Interviewer: What is the target here?

Designer: A calcineurin-like phosphoesterase family protein from Sphingomonadales; the sequence shown may be just one domain of it. Enzymes of this family typically use metal ions to cut phosphate esters.

Target sequence: MGVFDGQWLLLQGACVNQFFIADMHFGSASNAKWRGFSSSDAMDKAIIAAWRERVSPQDVVWVLGDVGNLEPLSDLPGEKRLIYGNADRPKGAFVVSGAFQSLEDEHILDTDEGPIFLVHKPTDAPLDRTPVLHGHTHSKPPEPDPRFVSVSVDKTGWGPITLAEVRARLAERASQAASAR

Interviewer: And the site?

Designer: A helical stretch, K91 to S97, offers a mostly greasy surface through A93, V95 and V96. Beside it, strand residues S102, L103 and E104 continue into a loop with D105 and E106, so that edge is acidic. E79 and R81 lie on another strand. The binder is a 72-residue minibinder that meets this surface with its helices 1 and 3.

Starting binder: MRRRRRRFSDEEDRRMAEELREDLLEALRTRNYNSRPFRRLLRNPDASPRLRQHAAAAIEYLEENRARRRRR

Backbone model:
């Protein structure tokens, strides 16, 4: 049984998972009511619990906008990176909070299976074949183009999802589109 | 065309973003809404896209706070 160098490198380099979430709307009474929660506190607790269950301190969490109240973030694990949504204003308050390692309007995430475009509104995505992760649309039907995947909490079951789960959703959408032809 | 490599490691980039945050907090605390240091960073060709986004957000916030102070 020889030394497994790949195992050593993974342990030393820290296995870092990437997660994606959007539209928490922390503290929003109207979102809580529409989502079927008894209060915004109940909604916030459900999202927090789902996040804590999945995310480790070394992981990266891409938040694709519409955060709501910032206070819950200070107790949530992971290095958080924001893609601004329309409700994330004023932008400087997000800088001051220190909650996010980065704050951008959009991002191209390089992966071993190619780039993925990160944006809050699907209508702000470029007109190309690049897969798109987005928020904004909440529980609405998915975009017609199968390259789009929503990571809104309404679609994820209240917590962040991994890059692997994103890839599975993209594959499922591509398969359904091919079958419909 | 700029073909220069960034001189900052990922750790240095994080440190500069934290310094920007601290500068913004100090400006707000002292009510000195001077955006010039952030505008210089926004124009710095070696600044990462992240640092430029942070600087832009800081400038906007200082201008909004300056406007609110005038109304009081």
């Amino acid at each position: 049984m020889g030394v497994f160098d790949g195992q050593w490198l993974l342990l030393q380099g820290a296995c870092v998972n990437q997660f994606f979430i959007a539209d928490m709307h922390f503290g929003s009474a109207s979102n809580a009511k529409w989502r079927g929660f008894s209060s915004s506190d109940a909604m916030d607790k459900a999202i927090i619990a789902a996040w804590r269950e999945r995310v480790s301190p070394q992981d990266v969490v891409w938040v694709l906008g519409d955060v709501g109240n910032l206070e819950p973030l200070s107790d949530l694990p992971g290095e958080k990176r924001l893609i601004y949504g329309n409700a994330d204003r004023p932008k400087g308050a997000f800088v001051v909070s220190g909650a996010f390692q980065s704050l951008e309007d959009e991002h191209i995430l390089d992966t071993d299976e190619g780039p993925i475009f990160l944006v809050h509104k699907p209508t702000d995505a470029p007109l190309d074949r690049t897969p798109v992760l987005h928020g904004h649309t909440h529980s609405k039907p998915p975009e017609p183009d199968p390259r789009f995947v929503s990571v809104s909490v309404d679609k994820t079951g209240w917590g962040p999802i991994t890059l692997a789960e994103v890839r599975a959703r993209l594959a499922e959408r591509a398969s359904q589109a091919a079958s419909a032809r | 065309m700029r073909r220069r490599r960034r001189r900052f490691s990922d750790e240095e980039d994080r440190r500069m973003a934290e310094e920007l945050r601290e500068d913004l907090l100090e400006a707000l605390r002292t009510r000195n809404y001077n955006s010039r240091p952030f505008r210089r960073l926004l124009r710095n060709p070696d600044a990462s896209p992240r640092l430029r986004q942070h600087a832009a957000a800081a400038i906007e916030y200082l201008e909004e706070n300056r406007a609110r102070r005038r109304r009081r």

Interviewer: How do you know what a mutation does?

Designer: By computation only: the structures are modelled, and so is every verdict that binding rises, falls or holds steady. Nothing is measured.

Interviewer: Take L24->V with Q53->W. On helix 1, binder L24 packs against target V95 and V96; on helix 3, Q53 rests on E104. Is the double variant a gain or a loss for binding, in your view?

Designer: Seemingly a loss, by prediction, so the starting design remains the working design. The modelled complex is too uncertain to read new contacts from. Valine is smaller than leucine and may fill the greasy patch less well, but the two effects can't be separated.

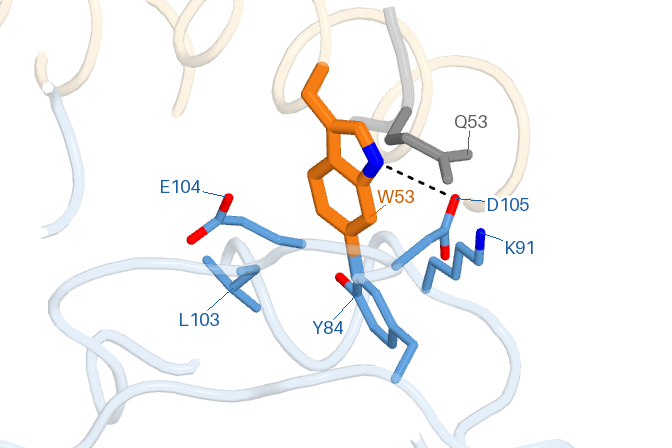
Close-up of Q53->W near target residues Y84, K91, L103, E104 and D105, with the old side chain in gray, the new one in orange and the target's residues in blue. In every panel, a dashed line is a polar contact in that particular model; the text goes by what most predictions agree on, which may be fewer bonds.

Interviewer: Next, R21->M. Binder R21, on helix 1, lies along V95, V96 and G98, and its side chain hydrogen-bonds to the backbone of V96. Is the variant predicted to be the better binder?

Designer: No, predicted worse, and the working design is unchanged. Again no dependable pose emerges. Methionine is long and greasy but can't replace arginine's hydrogen bond, which is a likely reason.

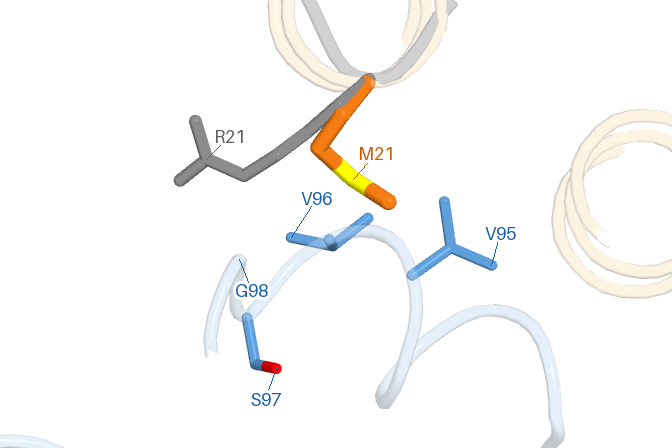
Close-up of R21->M, laid onto the earlier design's pose, with target residues V95, V96, S97 and G98.

Interviewer: Now R21->E together with L24->W. These are the same arginine, with its packing and hydrogen bond, and the same leucine on V95 and V96. Does the pair represent an improvement?

Designer: No, a predicted regression; neither mutation is kept. The model gives no trustworthy placement for either side chain. Glutamate reverses the charge and tryptophan is much bulkier than leucine, so either could upset the fit. This trial doesn't say which.

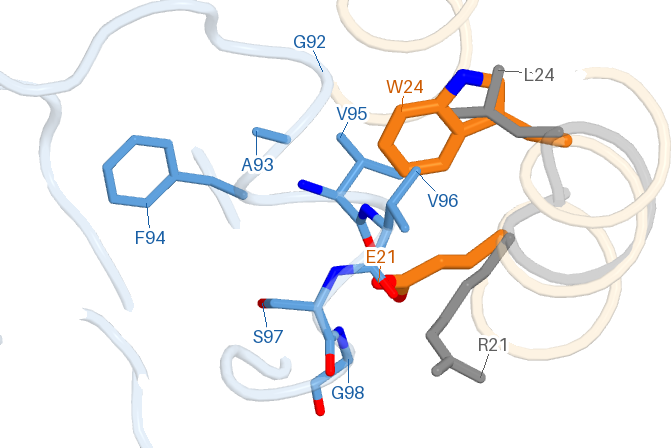
Close-up of R21->E and L24->W, laid onto the earlier design's pose, with target residues G92 to G98.

Interviewer: Over to helix 3, with A57->Q and Y61->T. A57 sits against target K91, while Y61 covers P90, G92, A93 and V96. Does the binder attach better than before?

Designer: No, it is expected to attach less well, and the working design stands. The new contacts can't be read with confidence. Threonine is far smaller than tyrosine and probably covers less of that surface, though the glutamine may also contribute.

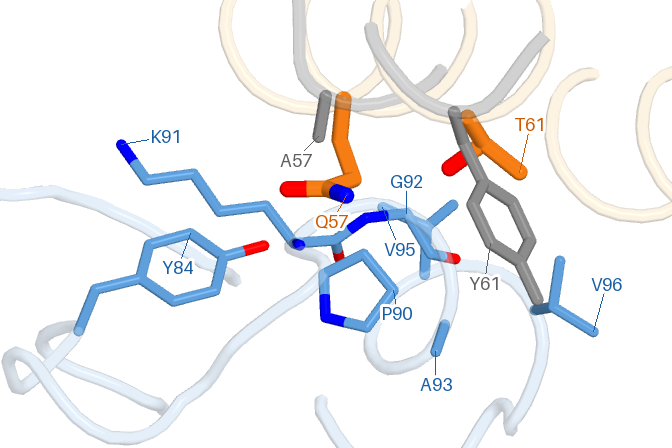
Close-up of Y61->T and A57->Q, laid onto the earlier design's pose, with target residues Y84, P90, K91, G92, A93, V95 and V96.

Interviewer: Then R21->Y with E60->Q. R21 has the contacts already described; E60, on helix 3, only grazes K91. Gain or loss?

Designer: Seemingly a loss, as modelled, so both are dropped. The interface is once more unresolved. Tyrosine lacks arginine's charge and length, which may matter at position 21, but E60->Q changes a charge too and can't be ruled out.

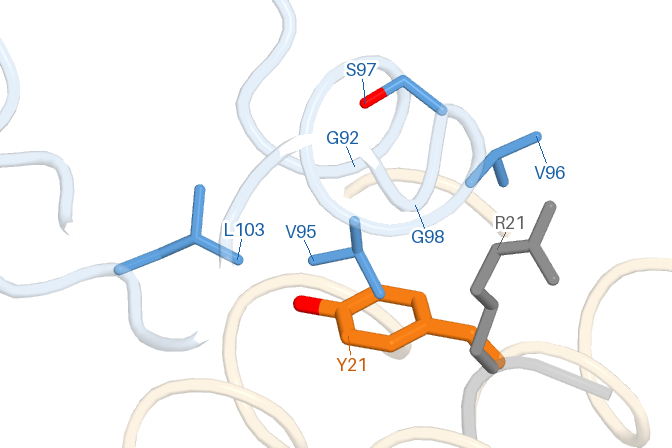
Close-up of R21->Y, laid onto the earlier design's pose, with target residues G92, V95, V96, S97, G98 and L103.

Interviewer: What about Q53->S with Y61->E? Q53 rests on E104, and Y61 spans P90, G92, A93 and V96. Is this predicted to be the better binder?

Designer: No, predicted worse, and nothing is carried forward. No reliable contacts can be listed. A charged glutamate seems a poor match for a largely nonpolar patch, but serine arrives at the same time, so the blame is shared for now.

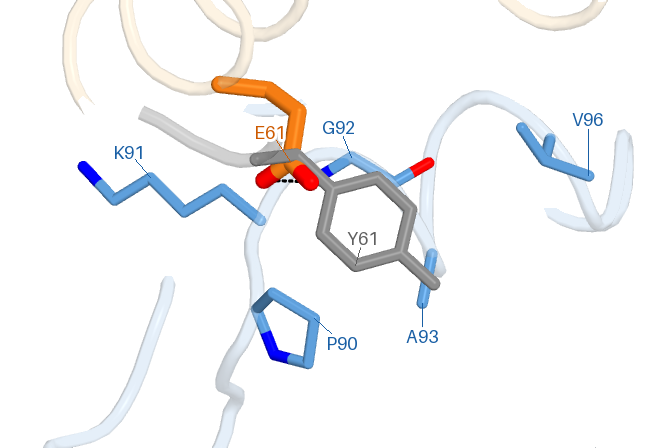
Close-up of Y61->E with target residues P90, K91, G92, A93 and V96.

Interviewer: Consider P49->K and R50->N, neighbors on helix 3. P49 has no steady contact with the target. R50 packs on S102, and its side chain hydrogen-bonds to the backbone of Q101. Is the pair an improvement in binding?

Designer: Yes, a large predicted improvement, and it becomes the working design. K49 now hydrogen-bonds to the backbone of E106. N50 still packs on S102 but bonds to the backbone of L103 instead. Elsewhere, R14 gains a hydrogen bond to Q101, and H54 swaps its bond to the L103 backbone for packing on V95. A positive lysine probably suits this acidic edge, though the pair can't be split into separate credits.

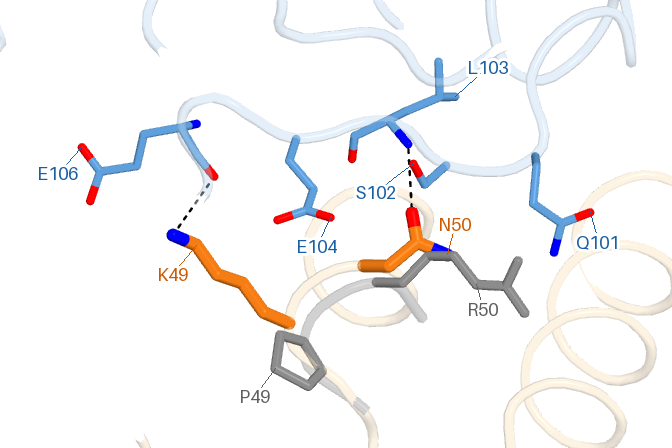
Close-up of R50->N and P49->K with target residues Q101, S102, L103, E104 and E106.

Interviewer: Back on helix 1, A17->I. The alanine makes no steady contact with the target. Does the binder now attach better?

Designer: Yes, it is predicted to attach better, and I17 is carried forward. The isoleucine merely brushes Q101, so the contacts explain little of the gain. Its larger greasy side chain may help in ways they don't show.

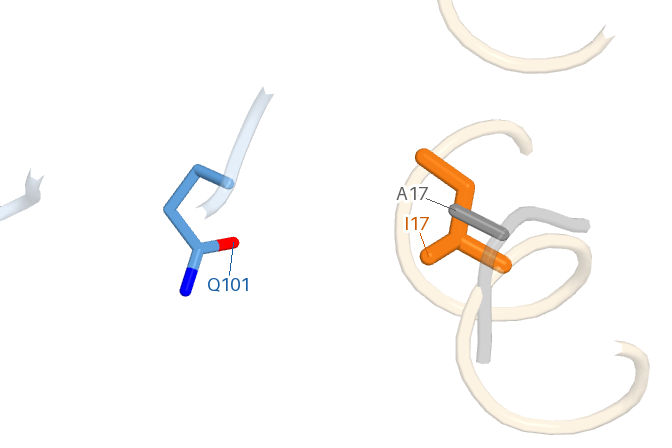
Close-up of A17->I with target residue Q101.

Interviewer: Suppose I17->A restores the original alanine while L24->V shortens the leucine. I17 brushes Q101; L24 packs on V95 and V96. Gain or loss?

Designer: Seemingly a loss, and a large one in the prediction, so the working design keeps both residues. A17 has no steady contact, and V24 reaches V96 but no longer V95. Less greasy bulk on helix 1 is a plausible cause, without saying how much each mutation costs.

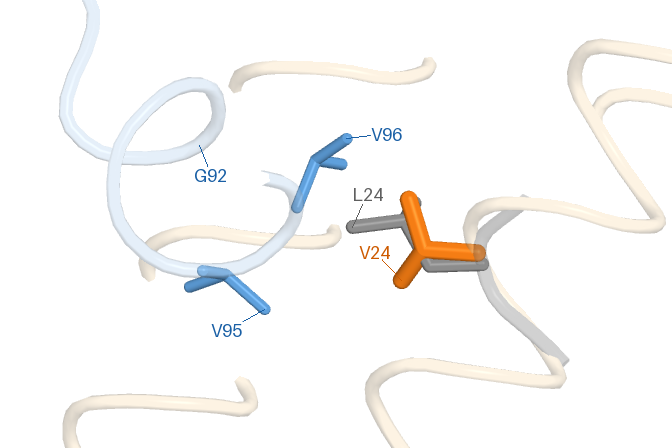
Close-up of L24->V with target residues G92, V95 and V96.

Interviewer: Now N50->L and H54->N, both on helix 3. In the current model, the N50 side chain hydrogen-bonds to the backbones of Q101 and L103 and packs on S102, while H54 packs on V95, S102 and L103. Is the variant predicted to bind better?

Designer: No, predicted far worse, and it is set aside. L50 packs on S102 and E104 without any hydrogen bond. N54 bonds to the L103 backbone but loses its packing. K49 trades its salt bridge with E104 for one with E106, and R14 loses its own with E79. Leucine can't satisfy exposed backbone as asparagine does, which probably hurts, though H54->N may share the cost.

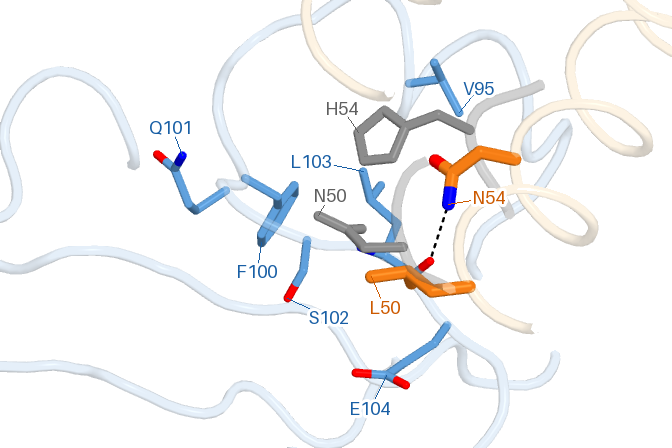
Close-up of H54->N and N50->L with target residues V95, F100, Q101, S102, L103 and E104.

Interviewer: K49->V with H54->W, then. K49 forms a salt bridge with E104, and H54 packs on V95, S102 and L103. Is that an improvement?

Designer: No, a severe predicted regression; lysine and histidine stay. V49 has no steady contact, while W54 packs on V95, F100 and L103. The extra aromatic contact evidently doesn't rescue the pair. Losing a positive charge beside acidic residues is a likely factor, but not an isolated one.

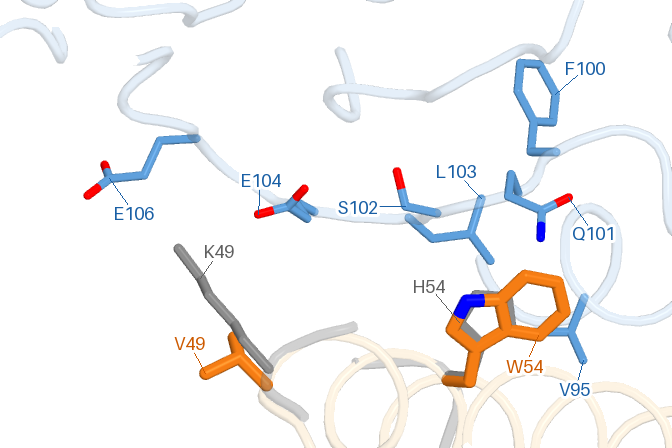
Close-up of H54->W and K49->V with target residues V95, F100, Q101, S102, L103, E104 and E106.

Interviewer: And R21->S by itself? R21 packs on V96 and G98 and hydrogen-bonds to the V96 backbone. Does the binder attach better than before?

Designer: No, it is predicted to attach much less well, so R21 remains. The serine side chain bonds to the backbone of V95, but the packing is gone, and so is the salt bridge between K49 and E104. Serine is polar but short, so it probably can't both pack and bond as arginine does.

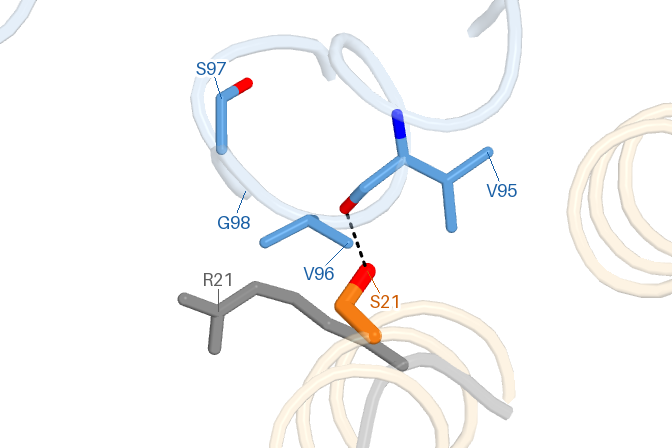
Close-up of R21->S with target residues V95, V96, S97 and G98.

Interviewer: Y61->E comes alone this time. The tyrosine still covers P90, G92, A93 and V96. Gain or loss?

Designer: Seemingly a loss, again large by prediction, and the working design keeps its tyrosine. E61 touches only G92. With no partner mutation to share the blame, the glutamate itself is the problem, presumably because a charged side chain suits this nonpolar patch badly.

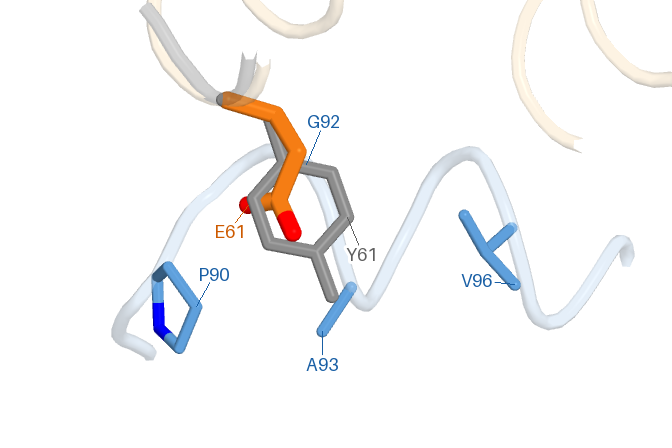
Close-up of Y61->E with target residues P90, G92, A93 and V96.

Interviewer: I17->P, where the isoleucine just brushes Q101. Is it the better binder?

Designer: No, predicted worse; I17 stays. Proline brushes Q101 too, so contacts don't explain the drop. Proline tends to disrupt helices, and position 17 is within helix 1, so a disturbed helix is a reasonable guess.

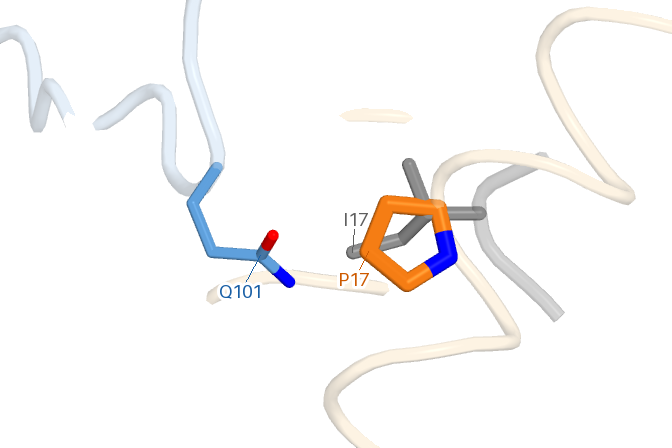
Close-up of I17->P with target residue Q101.

Interviewer: Next is E22->Q with Y61->L. E22, on helix 1, has no steady contact with the target; Y61 has its usual four neighbors. Does this improve binding?

Designer: Yes, a predicted improvement, and both mutations enter the working design. Q22 still has no steady contact. L61 packs on P90 and G92 only, and L25 no longer packs on V96. Fewer contacts don't explain a gain. Leucine does at least keep position 61 greasy, but E22->Q may deserve part of the credit.

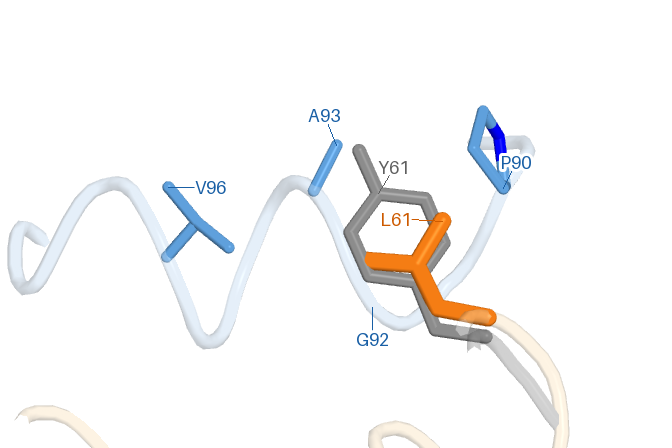
Close-up of Y61->L with target residues P90, G92, A93 and V96.

Interviewer: R14->E and Q53->S. R14, on helix 1, forms a salt bridge with E79, packs on Q101 and sits near the like-charged R81. Q53 now skims L103, E104 and D105. Does the binder attach better?

Designer: No, about as before in the prediction, so the working design is kept. E14 hydrogen-bonds to Q101, and the S53 side chain bonds to the L103 backbone. L25 regains V96, while R21 loses G98. These new contacts may offset the lost salt bridge.

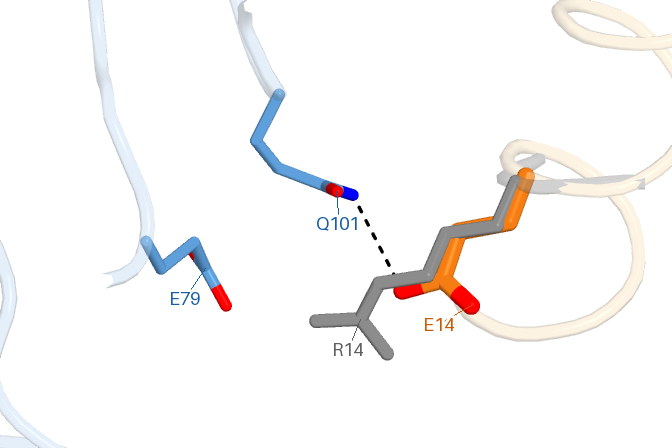
Close-up of R14->E with target residues E79 and Q101.

Interviewer: Q53->Y alone, replacing that skimming glutamine?

Designer: Seemingly neither a gain nor a loss; a predicted wash, and Q53 stays. Y53 packs properly on L103, E104 and D105, yet that brings no visible benefit. Perhaps a larger aromatic ring adds little at this polar edge.

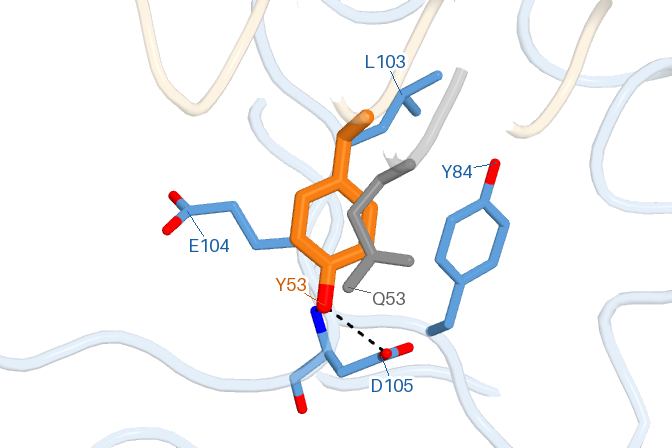
Close-up of Q53->Y with target residues Y84, L103, E104 and D105.

Interviewer: And L20->Y, on helix 1, where the leucine lightly touches V95. Is it predicted to be better?

Designer: No, predicted far worse, and it is rejected. Y20 has no steady contact, though L25 gains packing on V96 and Q53 on E104. The contacts don't account for so large a drop; tyrosine's extra bulk and polarity may simply fit poorly here.

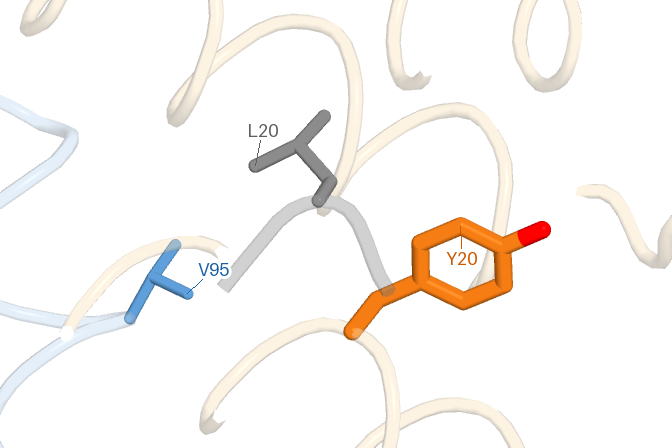
Close-up of L20->Y with target residue V95.

Interviewer: So which design comes out best?

Designer: The one carrying P49->K, R50->N, A17->I, E22->Q and Y61->L, predicted to be far better than the start.

Final binder: MRRRRRRFSDEEDRRMIEELRQDLLEALRTRNYNSRPFRRLLRNPDASKNLRQHAAAAIELLEENRARRRRR

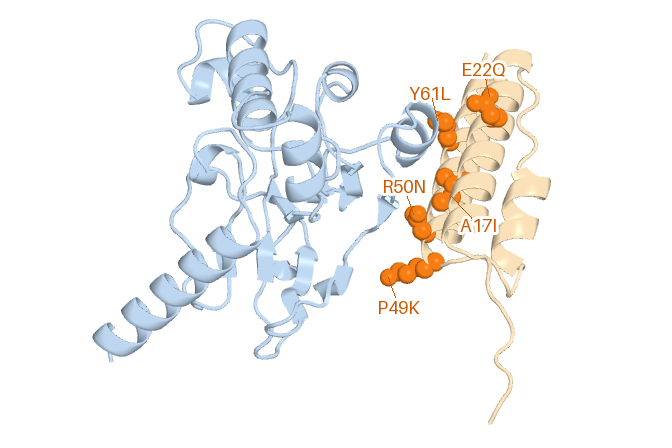
The whole final complex, with the target in pale blue, the binder in pale orange and the side chains that differ from the start as orange spheres.

Interviewer: What does this target want from a binder?

Designer: On helix 1, the predictions favor arginine at 21, long enough to pack near V96 and able to bond to its backbone. Methionine and serine each fail alone, and glutamate and tyrosine fail in company. Leucine at 24 suits V95 and V96, though its replacements were never tested alone. Keep leucine at 20, and prefer isoleucine to alanine or proline at 17.

On helix 3, lysine at 49 suits the acidic edge, and asparagine at 50 reaches the backbones of Q101 and L103. Histidine at 54 packs between them and the greasy patch. Support for these three comes from paired mutations, so their separate shares are unknown. Position 61 wants a greasy or aromatic side chain against P90 and G92; avoid a charge there. Small A57 fits beside K91, but its one replacement came with another mutation.

Positions 14 and 53 look more forgiving: tyrosine at 53 changes little, as does serine there when paired with glutamate at 14. Above all, avoid trading a side chain that reaches the target's backbone for one that only adds grease, and don't assume that more contacts mean stronger predicted binding.